# Fitting a Minibinder to a YjbQ Family Protein

The target, a YjbQ family protein from Thermoprotei: MPNVLEIPMKGEYDVYDITHEISKYAKENNVQNGIIIVYSKDPLVRFITIEYDADLLLDFKKLLSEIAGDNRFLKASILSPSITIPVINGRLELGSFQQIVVLDLNEREGTRKICFLAVEY

The starting design, a minibinder of 63 residues: DEQARLQLRRYEAYLERHAGDRTGDQRLQRRYVRRRLEFYARDSDDAEVRRRAQRLLDQLDAQ

The predicted pose of the binder on its target:
């Protein structure tokens, strides 16, 4: 499996639940015990661990605007450009009702490149 | 499964409350709802969840 996933996203605070793709990557690469790092070099693509719930995600967008105003790069600066997920006995160590969500702060639609890297024990 | 059933109930209520509303915040929230429904319709292991998600997608598109 390539270590780069390309996702069409619409910009303007579009979100994508990438948890399934991370699980698939771990399985296809036979990661039993280790860490998966998920990251993007796009300065306006960020990651959060949150319940994928439409109300909560809208509230999250509003919170970003309250903290950082209208500056998309400032919003990006307070969020993570990468996320680390432990894998134990072949399973992602996520809490109940938690998803790994890609947030797209770009203005226009486009294809976003999401990179996966496994580090095994 | 539990999350899916809770969310589908919430989104059904959402679609009734905000039928046709595409202003500002609702445009974005409708996109979030759509992505989640698409995920459940395509990838859920529970056939009833898949069917219910598809019905809600059809409702969303009809608005």
């Amino acid at each position: 499996m390539p270590n780069v996933l390309e996702i069409p996203m619409k910009g303007e605070y579009d979100v994508y639940d990438i948890t399934h793709e991370i699980s698939k990557y771990a399985k296809e690469n036979n990661v039993q015990n280790g860490i998966i790092i998920v990251y993007s070099k796009d300065p306006l693509v960020r990651f959060i661990t949150i319940e994928y719930d439409a109300d909560l995600l809208l509230d999250f967008k509003k919170l970003l605007s309250e903290i950082a105003g209208d500056n998309r790069f400032l919003k990006a600066s307070i969020l993570s450009p990468s996320i680390t997920i432990p894998v134990i006995n072949g399973r992602l160590e996520l809490g109940s009702f938690q998803q790994i969500v890609v947030l797209d702060l770009n203005e226009r639609e486009g294809t976003r490149k999401i990179c996966f890297l496994a580090v095994e024990y | 499964d539990e999350q899916a059933r809770l969310q589908l109930r919430r989104y059904e209520a959402y679609l009734e409350r905000h039928a046709g509303d595409r202003t500002g915040d609702q445009r974005l929230q409708r996109r979030y709802v759509r992505r989640r429904l698409e995920f459940y319709a395509r990838d859920s292991d529970d056939a009833e969840v898949r069917r219910r998600a598809q019905r809600l997608l059809d409702q969303l598109d009809a608005q």

The site combines a target strand running from Y13 to D17, a loop carrying E51, Y52 and D53, and a helix presenting A54, D55, L57, L58 and K61. Target V15, Y52, A54, L57 and L58 offer a largely nonpolar surface with several acidic neighbours. The binder lays helix 2 across it, while helix 1 reaches the loop and target F97.

Every structure and effect here comes from a computer model's assessment of the interface, not from measurement. Each mutant is built on, and compared with, the best design so far, called the current lead.

## The nonpolar centre and its surroundings

Is Y14Q/Y32I/D43H a stronger or weaker binder than the starting design? Stronger, by prediction, and it becomes the current lead. On helix 2, I32 gives up the tyrosine's hydrogen bonds and L58 contact, and nestles against target V15, Y52, A54 and L57, a natural setting for a compact hydrophobe. Two previously idle positions join in: Q14 on helix 1 hydrogen-bonds to target D55, and H43 on helix 2 meets target H20. This mutant alone cannot divide the credit.

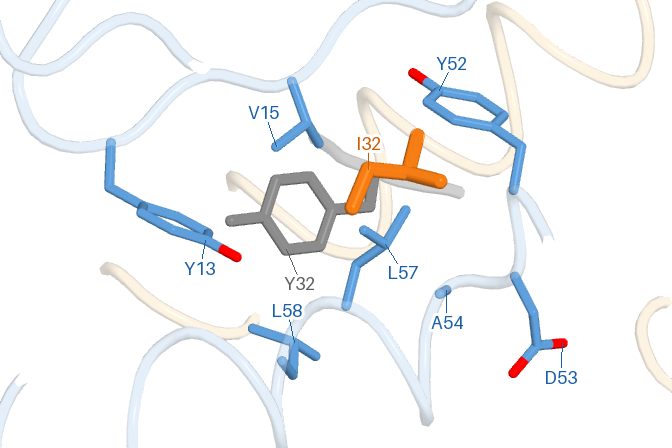
Y32I among target V15, Y52, A54 and L57, with the old side chain in gray, the new one in orange and target residues in blue. In every panel, a dashed line is a polar contact in that particular model; the text follows the consensus of the predictions, so the two can differ.

Should D58R keep, gain or lose binding? It likely keeps it, and the lead stays as it is. This helix 3 position has no lasting contact with the target under either charge.

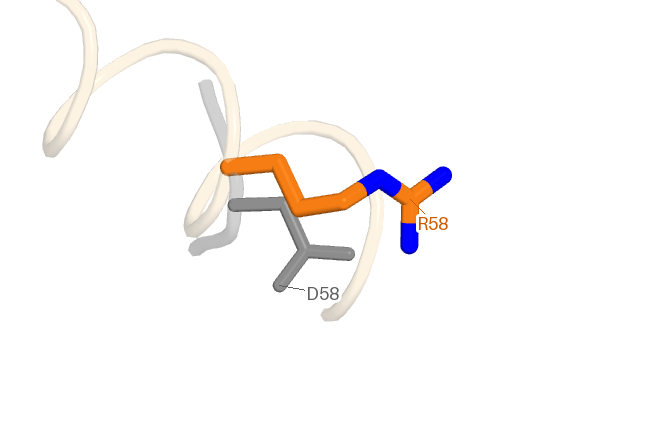
D58R, with no target residue close enough to draw.

What does F39Q mean for target engagement? Probably weaker engagement. In the current lead, F39 on helix 2 rests against target H20. Glutamine instead lies against target D17 and hydrogen-bonds to its backbone, which apparently does not repay the lost contact between rings.

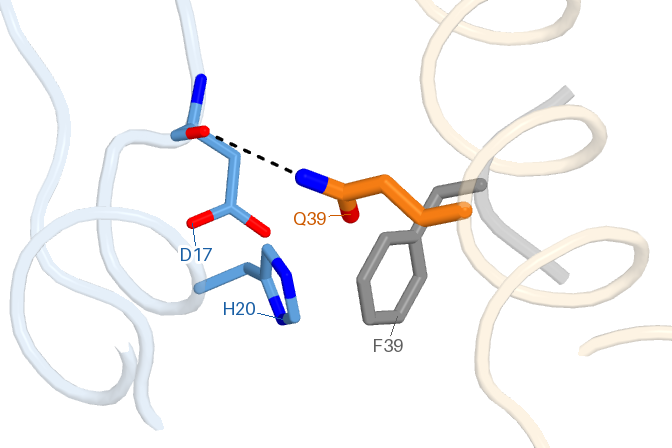
F39Q beside target D17 and H20.

## Helix 2, between the target's strand and helix

Suppose D25N/R35T goes into the binder: what happens to binding? It probably weakens. N25 swaps a salt bridge to target K61 for a hydrogen bond. The short T35 touches only target Y52, whereas arginine engages D14, V15 and Y16 along the target strand. Helix 1 contacts also rearrange, and either edit could carry the cost.

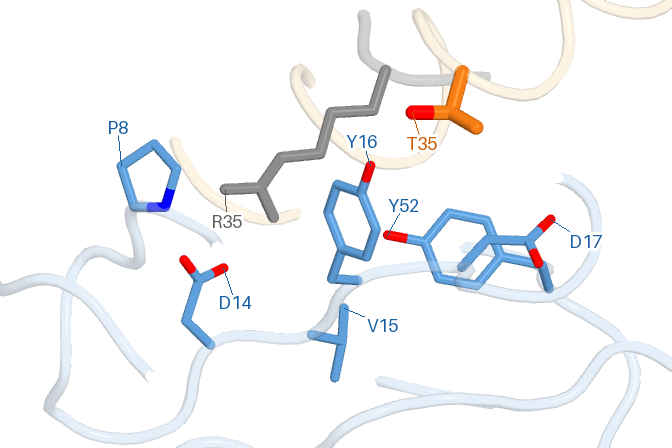
R35T with target D14, V15, Y16, D17 and Y52.

Is D25Y/L28F likely to harm binding? Yes, the predicted loss is large. In the lead, binder D25 pairs with target K61, and binder L28 sits against target Y13 and L58. Two aromatic rings may crowd this end of helix 2, but the mutant cannot be placed reliably on the target, so that remains a guess.

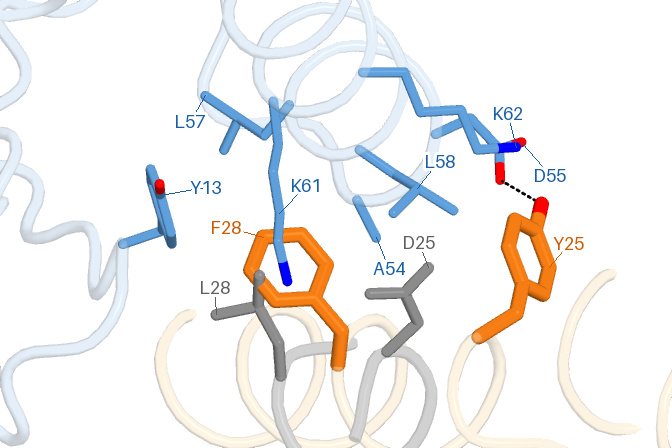
D25Y and L28F near target Y13, L58 and K61.

Does Q26A/R35Q bind more tightly or more loosely than the current lead? More tightly in the model, and both edits carry forward. Binder position 26 stays off the target. Q35 surrenders the salt bridge to target D14, but fits against target Y16, D17 and Y52, hydrogen-bonding to Y52 and the D17 backbone. Glutamine's length and amide seem suited to bridging strand and loop, though Q26A may contribute.

Helix 1 also gains links, including binder Q14 to target D53 and binder R17 to target D55, while shedding others. The same exchange occurs in D25N/R35T, so it cannot explain the gain alone.

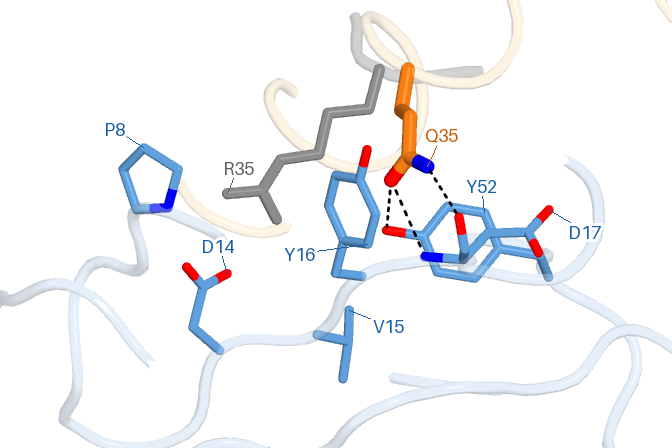
R35Q with target D14, Y16, D17 and Y52.

Is the L28A mutant stronger or weaker than this new lead? It is predicted to be weaker. Leucine spans target Y13 and L58, while alanine holds neither. A new hydrogen bond from binder Q29 to target D55 seems a poor substitute for that nonpolar cover.

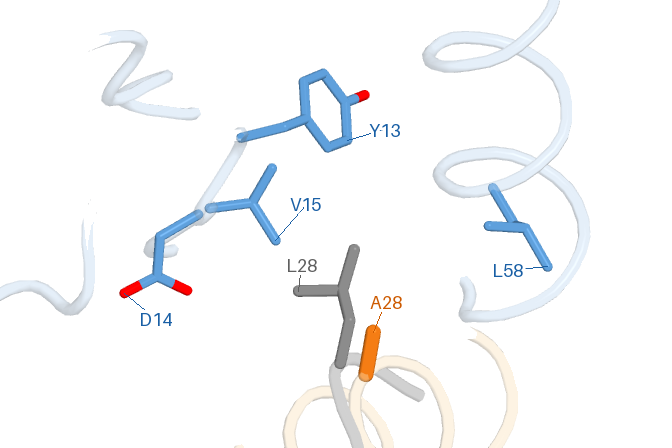
L28A near target Y13, V15 and L58.

Is D25M/R31Y/I32M expected to keep, gain or lose binding? It likely loses a great deal. M25 cannot form the salt bridge to target K61, and Y31 replaces the one to target D14 with a hydrogen bond. M32 still covers the nonpolar centre, but the binder shifts, and its R10 and Q14 let go of target D53. No single edit can be blamed.

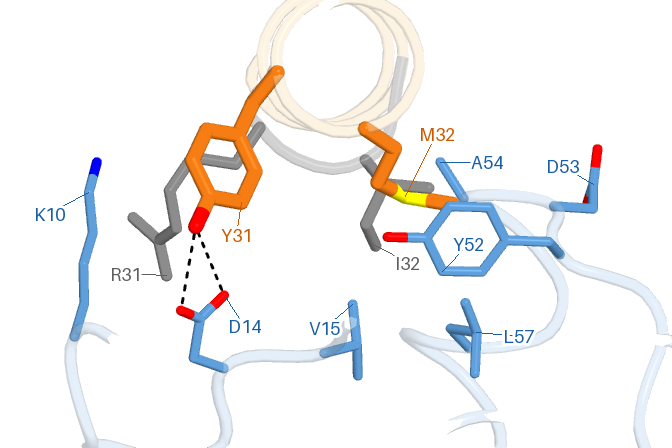
R31Y and I32M with target K10, D14, V15, Y52 and L57.

How does Q29A affect target engagement? It probably strengthens it, and the edit joins the lead. Glutamine presses against target A54 and L58, whereas alanine only grazes them, so the contacts do not explain the gain. Alanine may stabilize helix 2 or ease a tight fit between the helices.

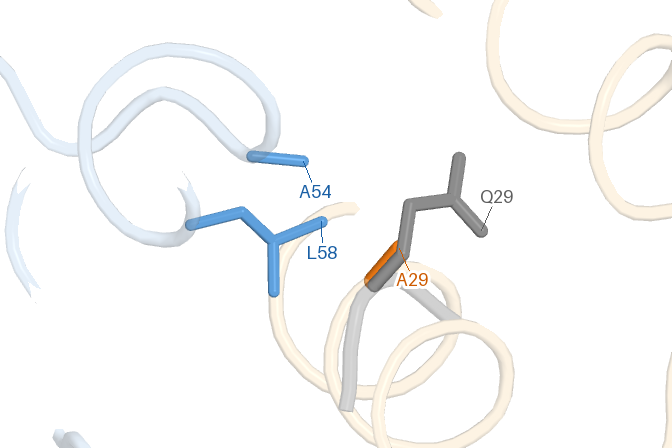
Q29A opposite target A54 and L58.

## The margins and the target strand

If E12R/A47P is introduced, what becomes of binding? Probably little changes, and neither edit is kept. Binder positions 12, in helix 1, and 47, in helix 3, make no persistent target contact before or after, which may be why even a charge reversal and a proline are tolerated.

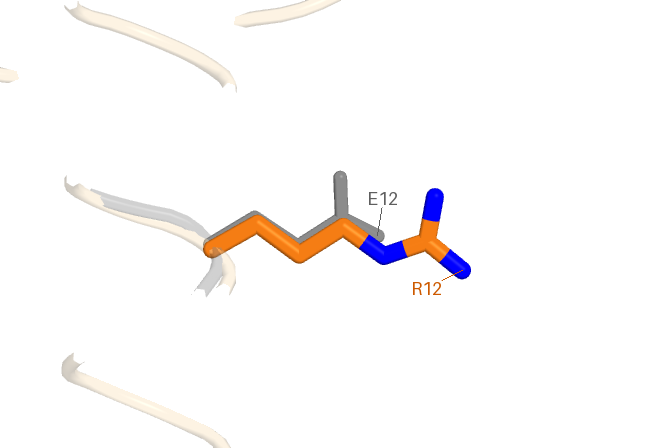
E12R, with no target residue within drawing range.

Is L6I likely to hurt binding? No, it is likely neutral, and the lead stands. Binder L6 on helix 1 touches target F97 in the starting design, but that contact is already gone in the current lead, and isoleucine does not restore it.

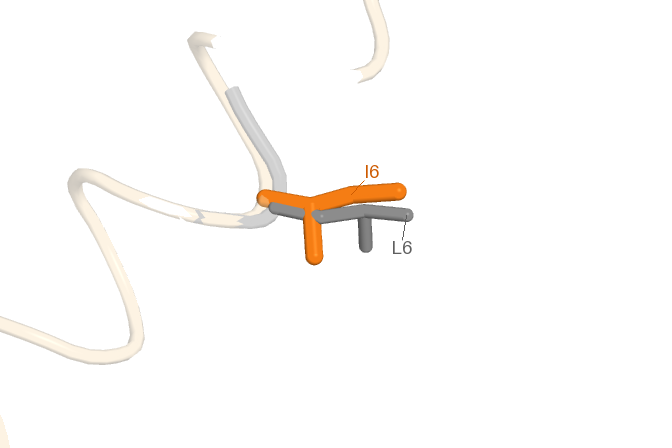
L6I, with no target residue near enough to show.

Does R36G hold the target more tightly or more loosely? More loosely, by prediction. R36 on helix 2 forms a salt bridge with target D17 and leans on target Y52. Glycine loses both and may also loosen the helix. A new hydrogen bond from binder Y11 to the target Y52 backbone does not make up the difference.

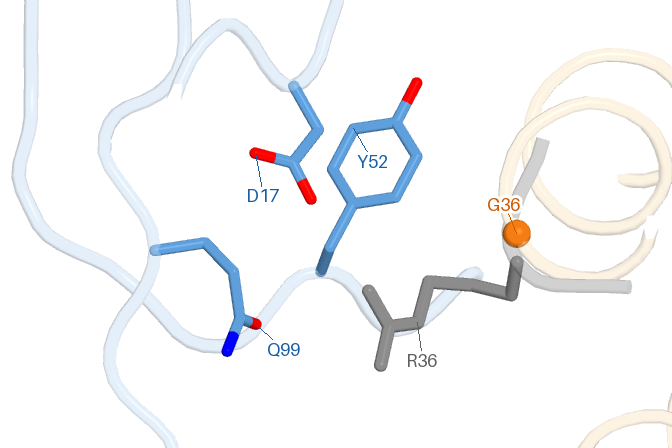
R36G with target D17, Y52 and Q99.

Does D25W/Q35H/H43Q make a stronger or weaker binder? Far weaker in the model. W25 lies against target L58 and K61 without a charge pair. H35 keeps glutamine's neighbours but neither of its hydrogen bonds, and Q43 leaves target H20. Binder L28 and R31 also lose touch with target Y13 and K10, respectively. Several losses may be adding up.

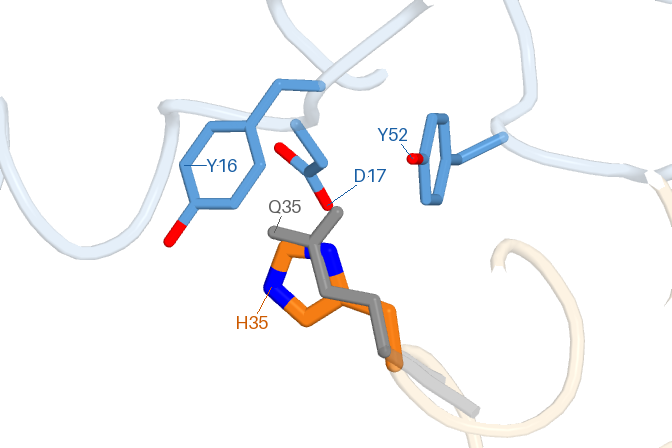
Q35H against target Y16, D17 and Y52.

Would D25E/R36K keep, gain or lose binding? It likely keeps it, without displacing the lead. Both edits preserve charge, and K36 takes over arginine's contacts with target D17 and Y52. E25 stays on target L58 but lacks the K61 salt bridge, suggesting that this particular pairing is dispensable.

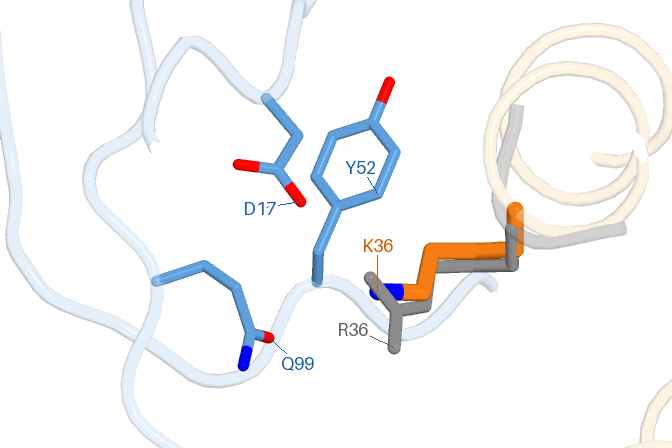
R36K with target D17, Y52 and Q99.

## The tip of helix 1 and the target helix

What is the consequence of Q3R for engagement? Probably none, so the lead keeps Q3. Near the start of helix 1, glutamine and arginine both rest on target F97, and the added charge finds no partner.

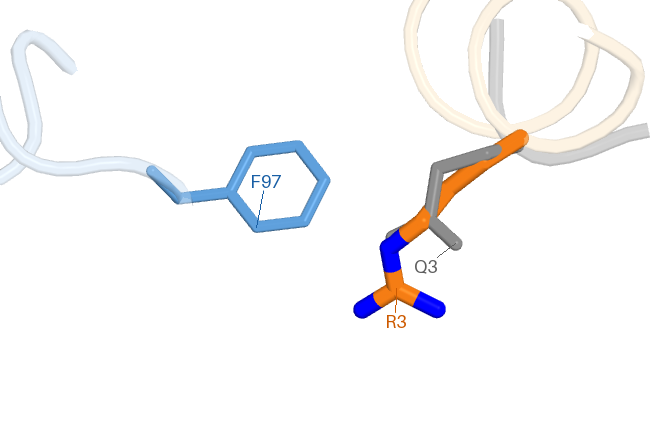
Q3R beside target F97.

Suppose Q3E goes in instead: what happens to binding? Again, probably very little, and the lead is unchanged. Glutamate also lies against target F97. Since neutral, positive and negative side chains fare alike, the contact may rely on the methylene groups they share.

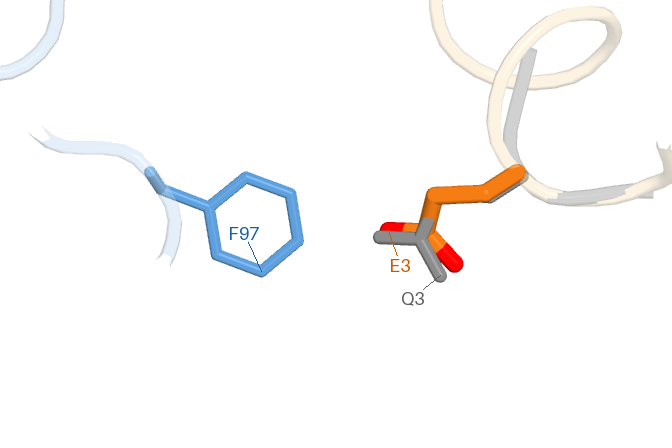
Q3E beside target F97.

Is Q14Y likely to be harmful? Yes, predicted binding falls. Restoring the original tyrosine trades hydrogen bonds to target D53 and D55 for contact with target A54, and binder R17 loses its salt bridge to target D55. This isolates one of the first mutant's edits and suggests that, in the current lead, an amide suits this acidic patch better than a bulky ring.

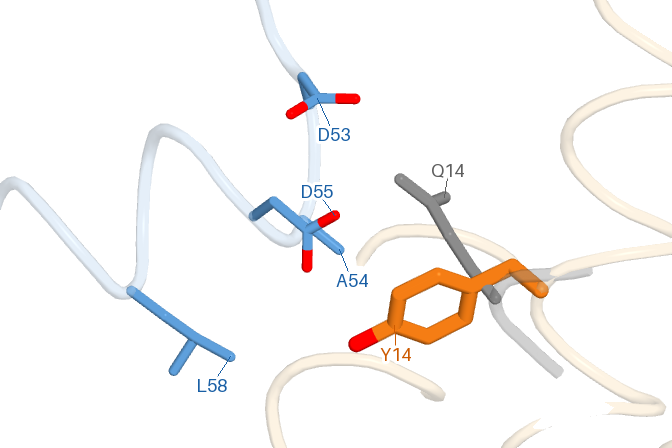
Q14Y near target D53, A54 and D55.

Does V33I bind more tightly or more loosely than the lead? Neither: it is predicted to bind about as well, and is not adopted. On helix 2, the extra carbon turns a glancing contact with target A54 into a fuller one, and binder Q7 gains a hydrogen bond to target E51. Extra contacts need not bring a benefit.

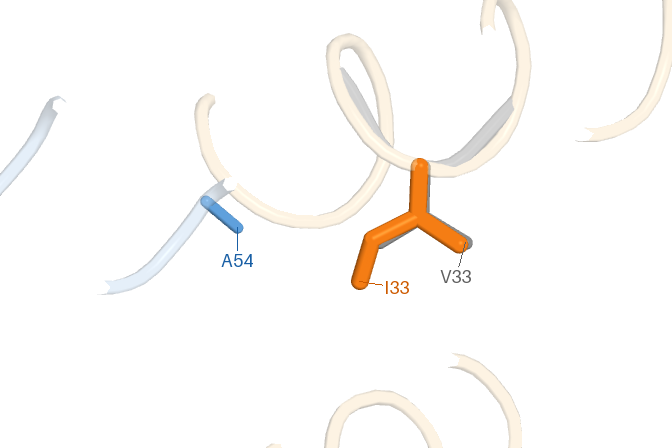
V33I next to target A54.

Is D25F/A29Q a stronger or weaker binder than the lead? Much weaker, as computed. F25 leaves target K61 and lies on target A54, D55 and L58, while Q29 touches target A54. Binder Q14 and R17 lose their links to the acidic patch. Undoing Q29A plausibly explains part of the drop, and a ring intruding beside target D55 may add to it.

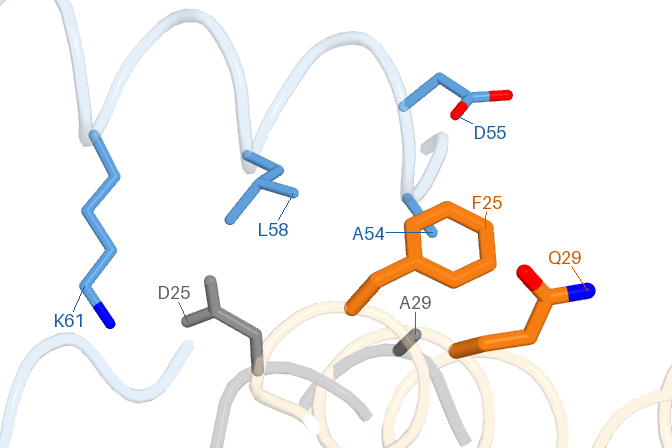
D25F and A29Q with target A54, D55, L58 and K61.

## The whole interface

The best design overall is the lead established by Q29A. It carries Y14Q/Q26A/Q29A/Y32I/R35Q/D43H, its interface is modelled with confidence, and its predicted binding is far better than the starting design's.

Its sequence: DEQARLQLRRYEAQLERHAGDRTGDARLARRIVRQRLEFYARHSDDAEVRRRAQRLLDQLDAQ

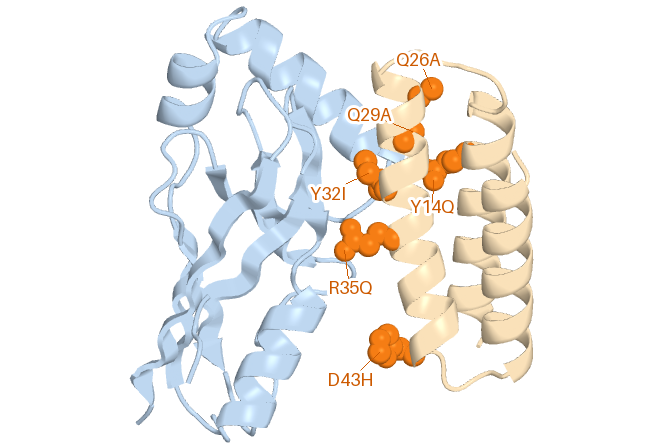
The final complex, with the target in pale blue, the binder in pale orange and side chains that differ from the start as orange spheres.

What does this target want? The predictions favor a compact nonpolar centre on binder helix 2: leucine at 28 to reach target Y13 and L58, a small alanine at 29, and isoleucine at 32 over target V15, Y52, A54 and L57, although I32 is never tested alone.

Around that centre, they favor polar side chains matched to the target's acids. Binder R10, Q14 and R17 serve the patch of target E51, D53 and D55, while binder R31 pairs with target D14. Position 36 suits a long, positive side chain facing target D17. At 35, the best designs have glutamine bonding to both strand and loop. Farther along, phenylalanine beats glutamine at 39, though in the final model it is binder H43 that touches target H20.

The predictions argue against stripping the side chains from binder positions 28 and 36, or returning tyrosine to 14. Position 25 is safest kept acidic: every large predicted loss includes a bulky hydrophobic residue there, though always alongside other edits. The substitutions tried at binder positions 3, 6, 12, 33, 47 and 58 make little predicted difference.